Mutating a nanobody against a bacterial putative pterin-4-alpha-carbinolamine dehydratase

The target is a putative pterin-4-alpha-carbinolamine dehydratase from bacteria.

Target sequence: MVNYETQVCTACRADAPRATQTQIEDFLHEYPNWELLESEGIPQLVRGYTFKNYAEALKFTNLVADLSEREGHHPAILLEWGKVRVSWWTHKIRGLHENDFIMSAKTDQLYNP

Starting nanobody, numbered sequentially rather than by an antibody scheme: QVQLQESGGGLVQAGGSLRLSCTTSGFTFNIVKLSWFRQAPGEEREFVGAIYRNANFAYYADSVKGRFTISRDNAKNTFYLQMNSLKTEDTAVYYCAARDIFSSSGNEYDYWGQGTQVTVSS

Computed backbone of the complex, before any changes:
């Protein structure tokens, strides 16, 4: 089993291959709280997190942003009252890369409801 | 609230085909995944397959791979289970289910239909 939460992101070249369907299926099997979304032909990993109020959601948002800066890989974060949606994909390849699996797993580690 | 309604169940001979439909209605804004489950008498409810609402990706239980196909028509708020090469072991009540992106567990489905009976005779 791959333990993504203990790994670190690596540089992704623009010509790096996208994650295969099998790799994506394996990830979603092991991390079933993550969902697959496709927008404008770009597959993304998405998870929604819930909180009791806006302040707790904001705190989580900032933790994700700090993680993103440390790893050099950045998500879309949607903050609403009591809810945060986090989306991971790799811009250079317009799709999914192992870094997105790593960051999805690390994002889960920040969530403490 | 989201409501789900299955249709298309019935009696079919082994080796035959049947197509089930599940129509969704209500506030579906946050629905991200649609699934089929089945339950035979005396058995626990079993996963059959799922399709993402907004991605071209479906996956299936091993027992039905290659025989069953899930598709969707988002314009009609309907998704389908095409069942081919049916076996007597496929006899069950089939349920459709929908998952909200904010559900607490990826294995949880927030909304369930009432079920439709599929009976495969030998």

Every structure and every effect on binding here is a computed prediction, not a measurement.

The first candidate is Y52V+N54M, in the binder's CDR2. Tyr52 rests against the target's Leu28, Glu35 and Leu36, while Asn54 lies on target Leu37 and shares a backbone-to-backbone hydrogen bond with Glu38. The predicted verdict is a loss, so the starting design remains the parent. Val52 only grazes target Glu35, Leu36 and Leu37, and Met54 brushes Glu38 without the hydrogen bond. Other contacts shift too, with binder Phe57 leaving target Glu25. Valine is probably too short to replace the ring, but either mutation could be responsible.

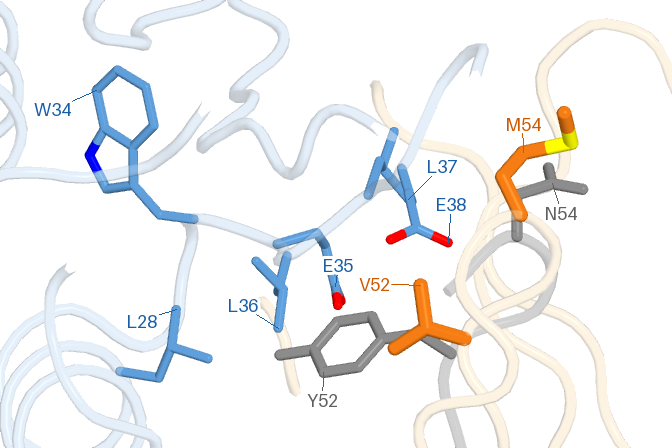
Y52V+N54M near target Leu28 and Trp34 through Glu38, with old side chains in gray, new ones in orange and target residues in blue. Only one of the repeated predictions is pictured each time, with dashes for its possible hydrogen bonds; the text counts only contacts that most of the models share.

S105Q changes a CDR3 serine that only skims the target's Asn33. Swap it in and the binder is predicted to bind much like the parent, which stays as it is. Gln105 skims the same residue, so the longer polar side chain apparently finds nothing more to hold.

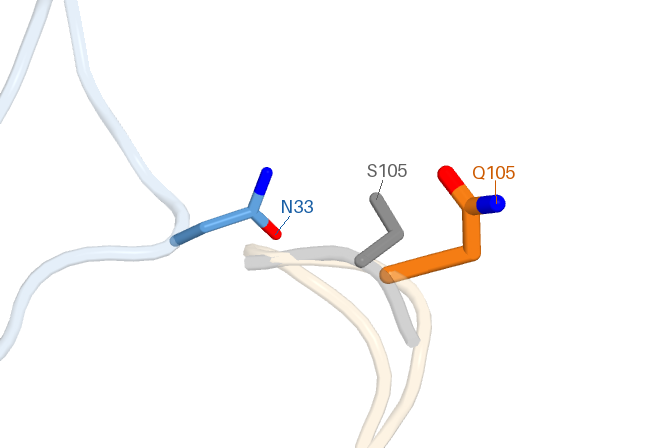
S105Q beside target Asn33.

I101Y replaces a CDR3 isoleucine nestled against the target's Val46, Arg47 and Arg85, all on strands. Carrying it, the binder is expected to attach far less firmly, and Ile101 stays. The model cannot place this candidate reliably, so there are no new contacts to read. A long aromatic side chain may simply not fit where the compact, branched one does.

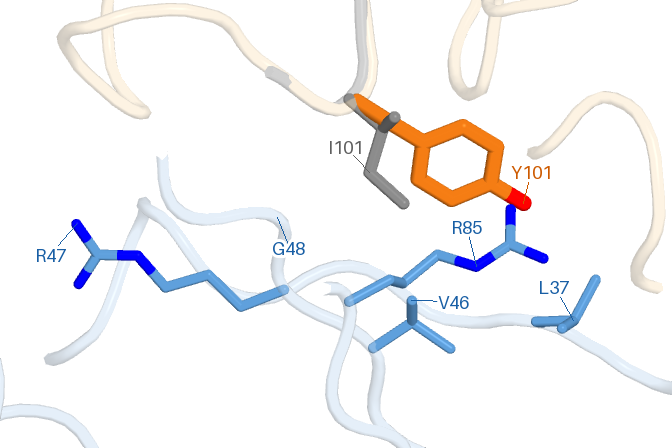
I101Y among target Leu37, Val46, Arg47, Gly48 and Arg85.

F29S removes a CDR1 phenylalanine that has no lasting contact with the target. The computed verdict is a gain, and this candidate becomes the parent. Ser29 has no lasting contact either, so the contacts do not explain the result. An indirect effect on the shape of the loop is one possibility.

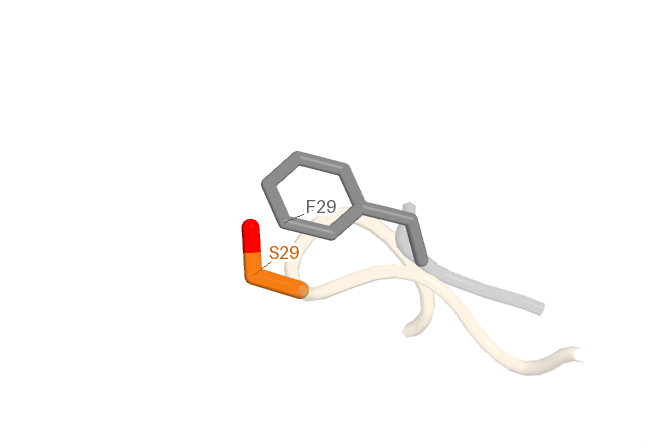
F29S, with no target residue close enough to draw.

V32K puts a lysine in CDR1 where valine leans on the target's Glu35. Make the swap and the binder ends up far weaker in the prediction, so Val32 is retained. No trustworthy bound arrangement emerges. A positive charge next to a glutamate looks attractive, but the binder's Lys33 and Arg99 already pair with Glu35. Another long cation may crowd them while giving up the valine's close fit.

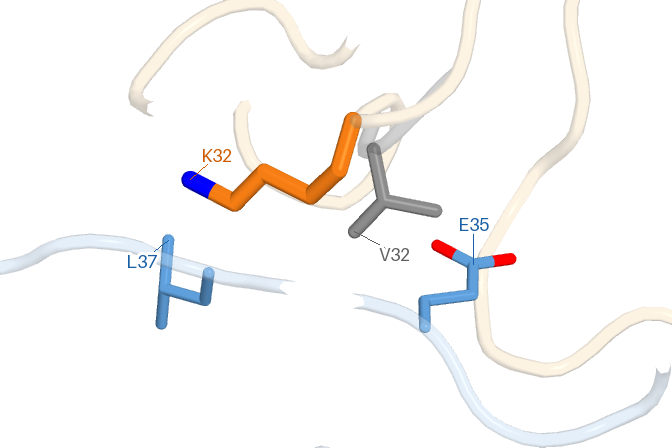
V32K beside target Glu35 and Leu37.

N56D+I101W alters both CDR2 and CDR3. In the parent, Asn56 just reaches the target's Gln21, and Ile101 sits against target Val46 and Arg47. With this pair, the binder is predicted to hold on far less firmly, and neither mutation is kept. Again the model finds no dependable placement. The aspartate's share is unknown, but tryptophan faring as tyrosine did suggests that position 101 has little room for a large ring.

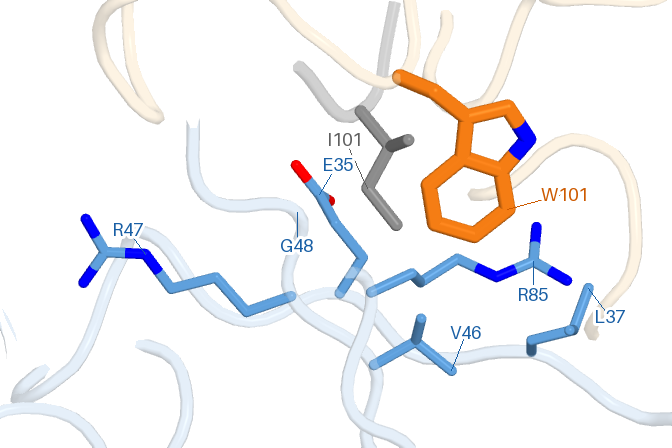
I101W among target Glu35, Leu37, Val46, Arg47, Gly48 and Arg85.

Next comes N54R+R99G. Binder Asn54 touches target Leu37 and makes its backbone hydrogen bond to Glu38, while Arg99 in CDR3 forms a salt bridge with target Glu35. The modelled verdict is a gain, and both mutations enter the parent. Arg54 preserves the asparagine's contacts, which is reasonable because a backbone bond needs no particular side chain and arginine's aliphatic stem can lie along a leucine. Gly99 has no stable contact. Elsewhere, the backbone of binder Ala58 bonds to target Gln21 and binder Tyr59 meets target Glu25, while Ile101 lifts off target Val46 and Arg47. The binder seems to lean toward its CDR2 side, though neither mutation can be credited alone.

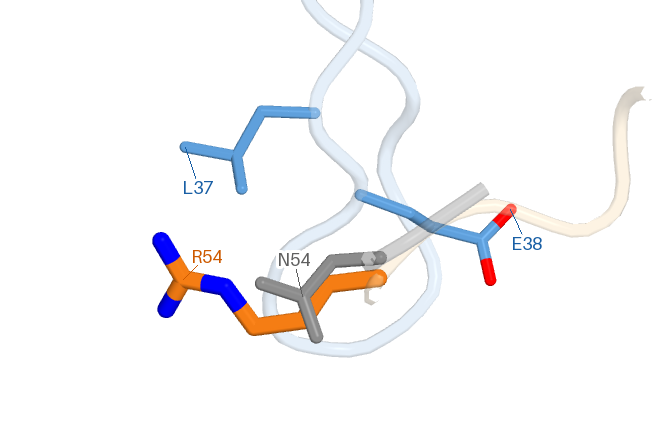
N54R beside target Leu37 and Glu38.

S105F returns to the CDR3 serine that lightly touches target Asn33. Swap in the phenylalanine and the result is a far weaker predicted binder, so Ser105 stays. Phe105 does settle against Asn33, and the contacts do not account for such a drop. Since glutamine was tolerated, a bulky hydrophobic ring may be a poor match for this polar loop residue.

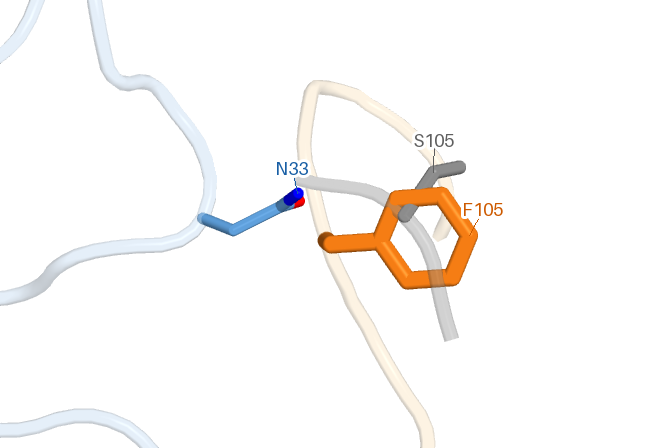
S105F beside target Asn33.

Y52F removes only the hydroxyl of binder Tyr52, which in this parent contacts target Leu28, Glu35 and Leu36 and also hydrogen bonds to Glu35. Carrying it, the binder is expected to attach less firmly, and the tyrosine is kept. Phe52 covers the same residues but cannot make the hydrogen bond. New contacts, including binder Tyr59 against target Leu28 and His29, do not compensate. The hydroxyl therefore seems useful beside the glutamate.

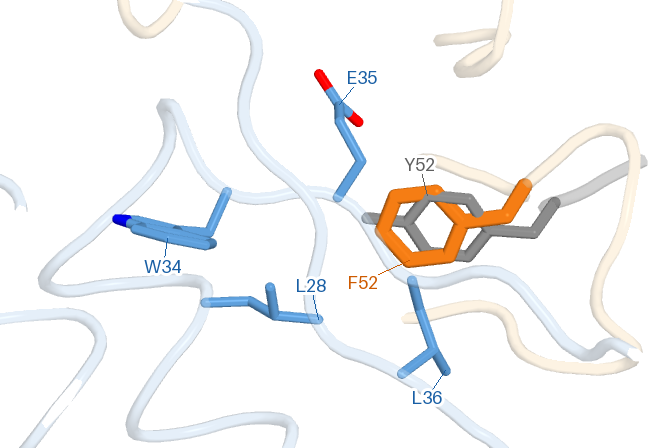
Y52F among target Leu28, Trp34, Glu35 and Leu36.

K33R+G99R changes the CDR1 lysine that forms a salt bridge with target Glu35, and returns arginine to a position where glycine makes no steady contact. The predicted verdict is a gain, making this the new parent. Both arginines form salt bridges with Glu35, and Arg33 also hydrogen bonds to the backbone of target Pro32. Binder Ile101 regains target Val46 and Arg47, and binder Phe102 picks up target Tyr49. Meanwhile the hydrogen bonds from binder Tyr52 and Ala58 disappear, as does Tyr59's contact with target Glu25. Arginine's broad guanidinium group plausibly reaches an acid and a backbone carbonyl together better than lysine can, but the gain belongs to the pair.

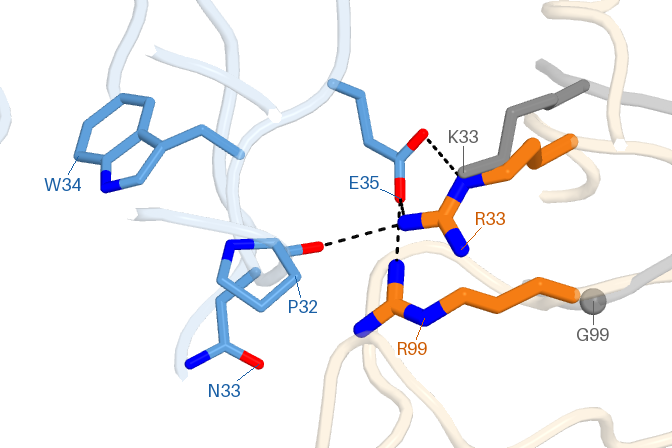
K33R+G99R near target Pro32, Asn33, Trp34 and Glu35.

R33N puts a short, neutral amide in place of the binder arginine that spans target Pro32 and Glu35. Swap it in and predicted binding becomes far weaker, so Arg33 remains. The new asparagine only grazes Glu35, with both the salt bridge and the bond to Pro32 gone. This single mutation suggests that reach, positive charge or both matter here, even with Arg99 present.

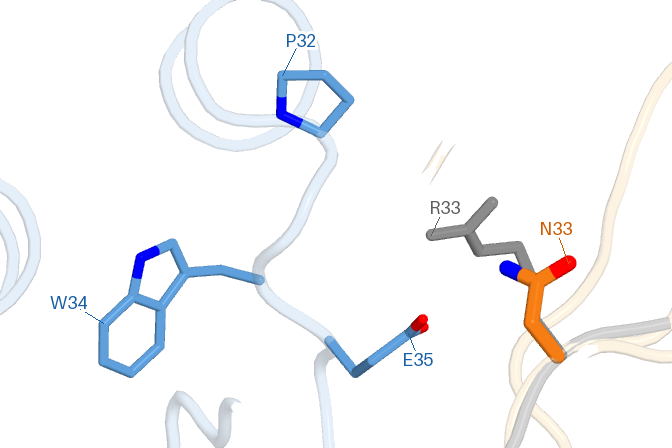
R33N near target Pro32, Trp34 and Glu35.

S104P+G106I changes CDR3, where Ser104 brushes target Asn33 and Gly106 hydrogen bonds to it through the backbone. With these mutations, the binder is modelled as attaching less firmly, and the parent is unchanged. Pro104 still brushes Asn33, while Ile106 trades the hydrogen bond for contact with target Pro32. Binder Arg33 gains a bond to the backbone of target Trp34. Both mutations restrict the backbone, so either could disfavor the loop shape that reaches Asn33.

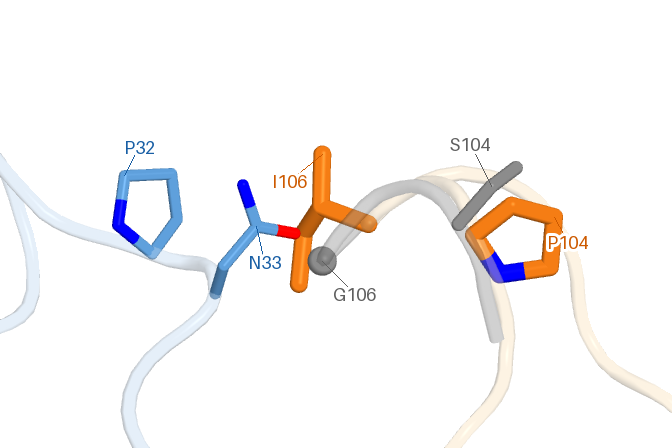
S104P+G106I beside target Pro32 and Asn33.

R33T+A55G shortens two binder residues. Arg33 bonds to target Pro32 and Glu35, and Ala55 in CDR2 rests on target Leu36. The computed verdict is a large loss, and the pair is dropped. The model cannot settle on how this candidate sits. Given R33N, losing the arginine is probably enough to explain it, though removing the alanine's methyl group may add to the cost.

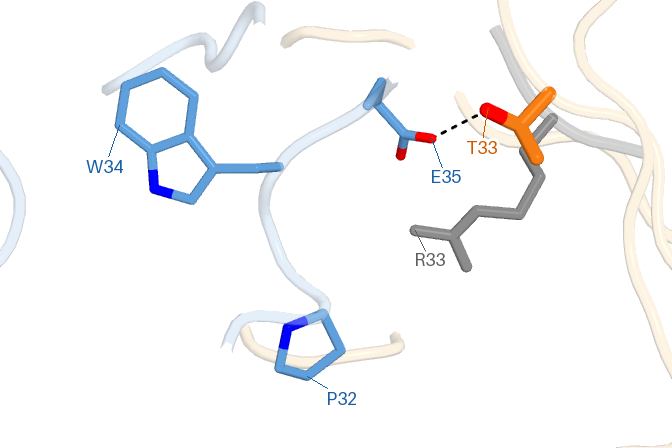
R33T near target Pro32, Trp34 and Glu35.

F57L trims a CDR2 phenylalanine that lies across the target's helical Gln21, Glu25 and Leu28 and its strand residue Leu36. Swap in leucine and the design ends up a stronger predicted binder, becoming the parent. Leu57 holds on to Glu25 and Leu36 but gives up Gln21 and Leu28. The contacts alone do not explain the gain, although a smaller hydrophobic side chain may sit more comfortably between helix and strand.

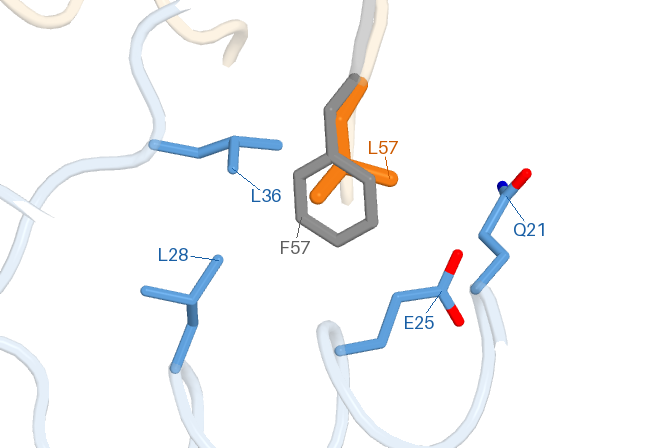
F57L among target Gln21, Glu25, Leu28 and Leu36.

Y52G strips away the binder side chain that covers target Leu28, Glu35 and Leu36. Carrying it, the binder is expected to attach far less firmly, so Tyr52 stays. Gly52 makes no persistent contact, and binder Arg54 comes off target Leu37. Binder Val32 and Ile101 pick up target Leu37 and Glu35, respectively. The tyrosine has no hydrogen bond to the target in this parent, which points to the ring's packing as important in its own right.

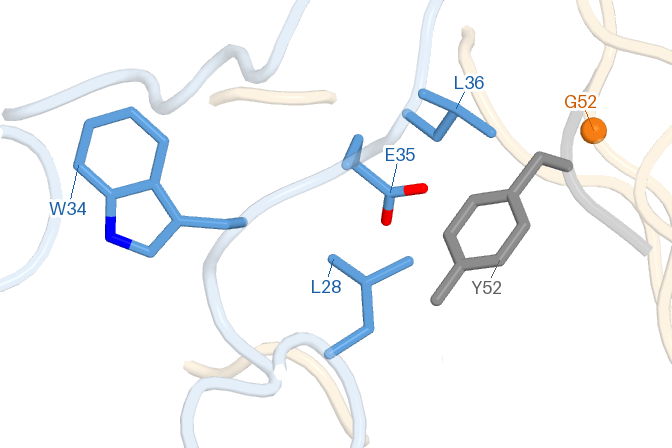
Y52G among target Leu28, Trp34, Glu35 and Leu36.

L57D puts an acid of similar size where the binder's leucine touches target Glu25 and Leu36. The predicted verdict is a large loss, and Leu57 is retained. Asp57 keeps only Leu36, and the surrounding contacts shift as they did with Y52G. A carboxylate is probably repelled by Glu25 and costly to bury against a leucine, problems that neither phenylalanine nor leucine has.

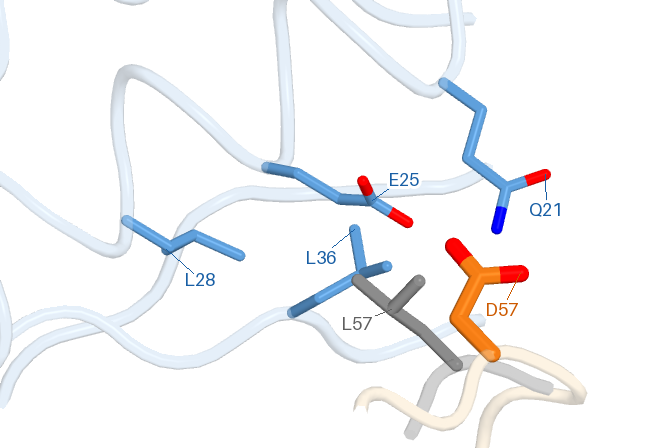
L57D among target Gln21, Glu25, Leu28 and Leu36.

The best design overall is F29S+K33R+N54R+F57L, with Arg99 removed and then restored along the way. It is predicted to bind far better than the starting nanobody, and its interface is modelled with confidence.

Final sequence: QVQLQESGGGLVQAGGSLRLSCTTSGFTSNIVRLSWFRQAPGEEREFVGAIYRRANLAYYADSVKGRFTISRDNAKNTFYLQMNSLKTEDTAVYYCAARDIFSSSGNEYDYWGQGTQVTVSS

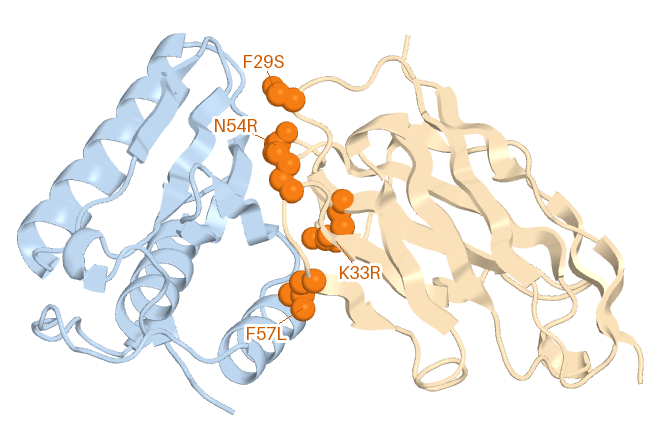
The whole final complex, with the target in pale blue, the binder in pale orange and the side chains that differ from the start as orange spheres.

The predictions favor a binder built around the target strand from Glu35 to Glu38. Glu35 is best served by arginines at binder positions 33 and 99, with a compact valine at 32 and tyrosine at 52. The case is strong for Arg33, which also reaches the backbone of target Pro32, and less clear for Arg99, which was never changed alone. Along the strand, binder Ala55 and Leu57 cover target Leu36, with leucine preferred to phenylalanine at 57. Binder Arg54 lies on target Leu37 and keeps the backbone bond to Glu38, although it sits near the like charge of target Arg85.

In CDR3, the favored design has a branched aliphatic Ile101 on target Val46 and Arg47, and a flexible Gly106 bonding to target Asn33. Binder Phe102 spreads over target Gly48, Tyr49, Thr50 and Lys83, but no alternative was tried. Serine at binder position 29 is favored without any steady target contact.

On the binder, the predictions argue against lysine at 32, short neutral residues at 33, loss of the ring or hydroxyl at 52, an acid at 57, bulky aromatics at 101 or 105, and stiffening 104 and 106 together.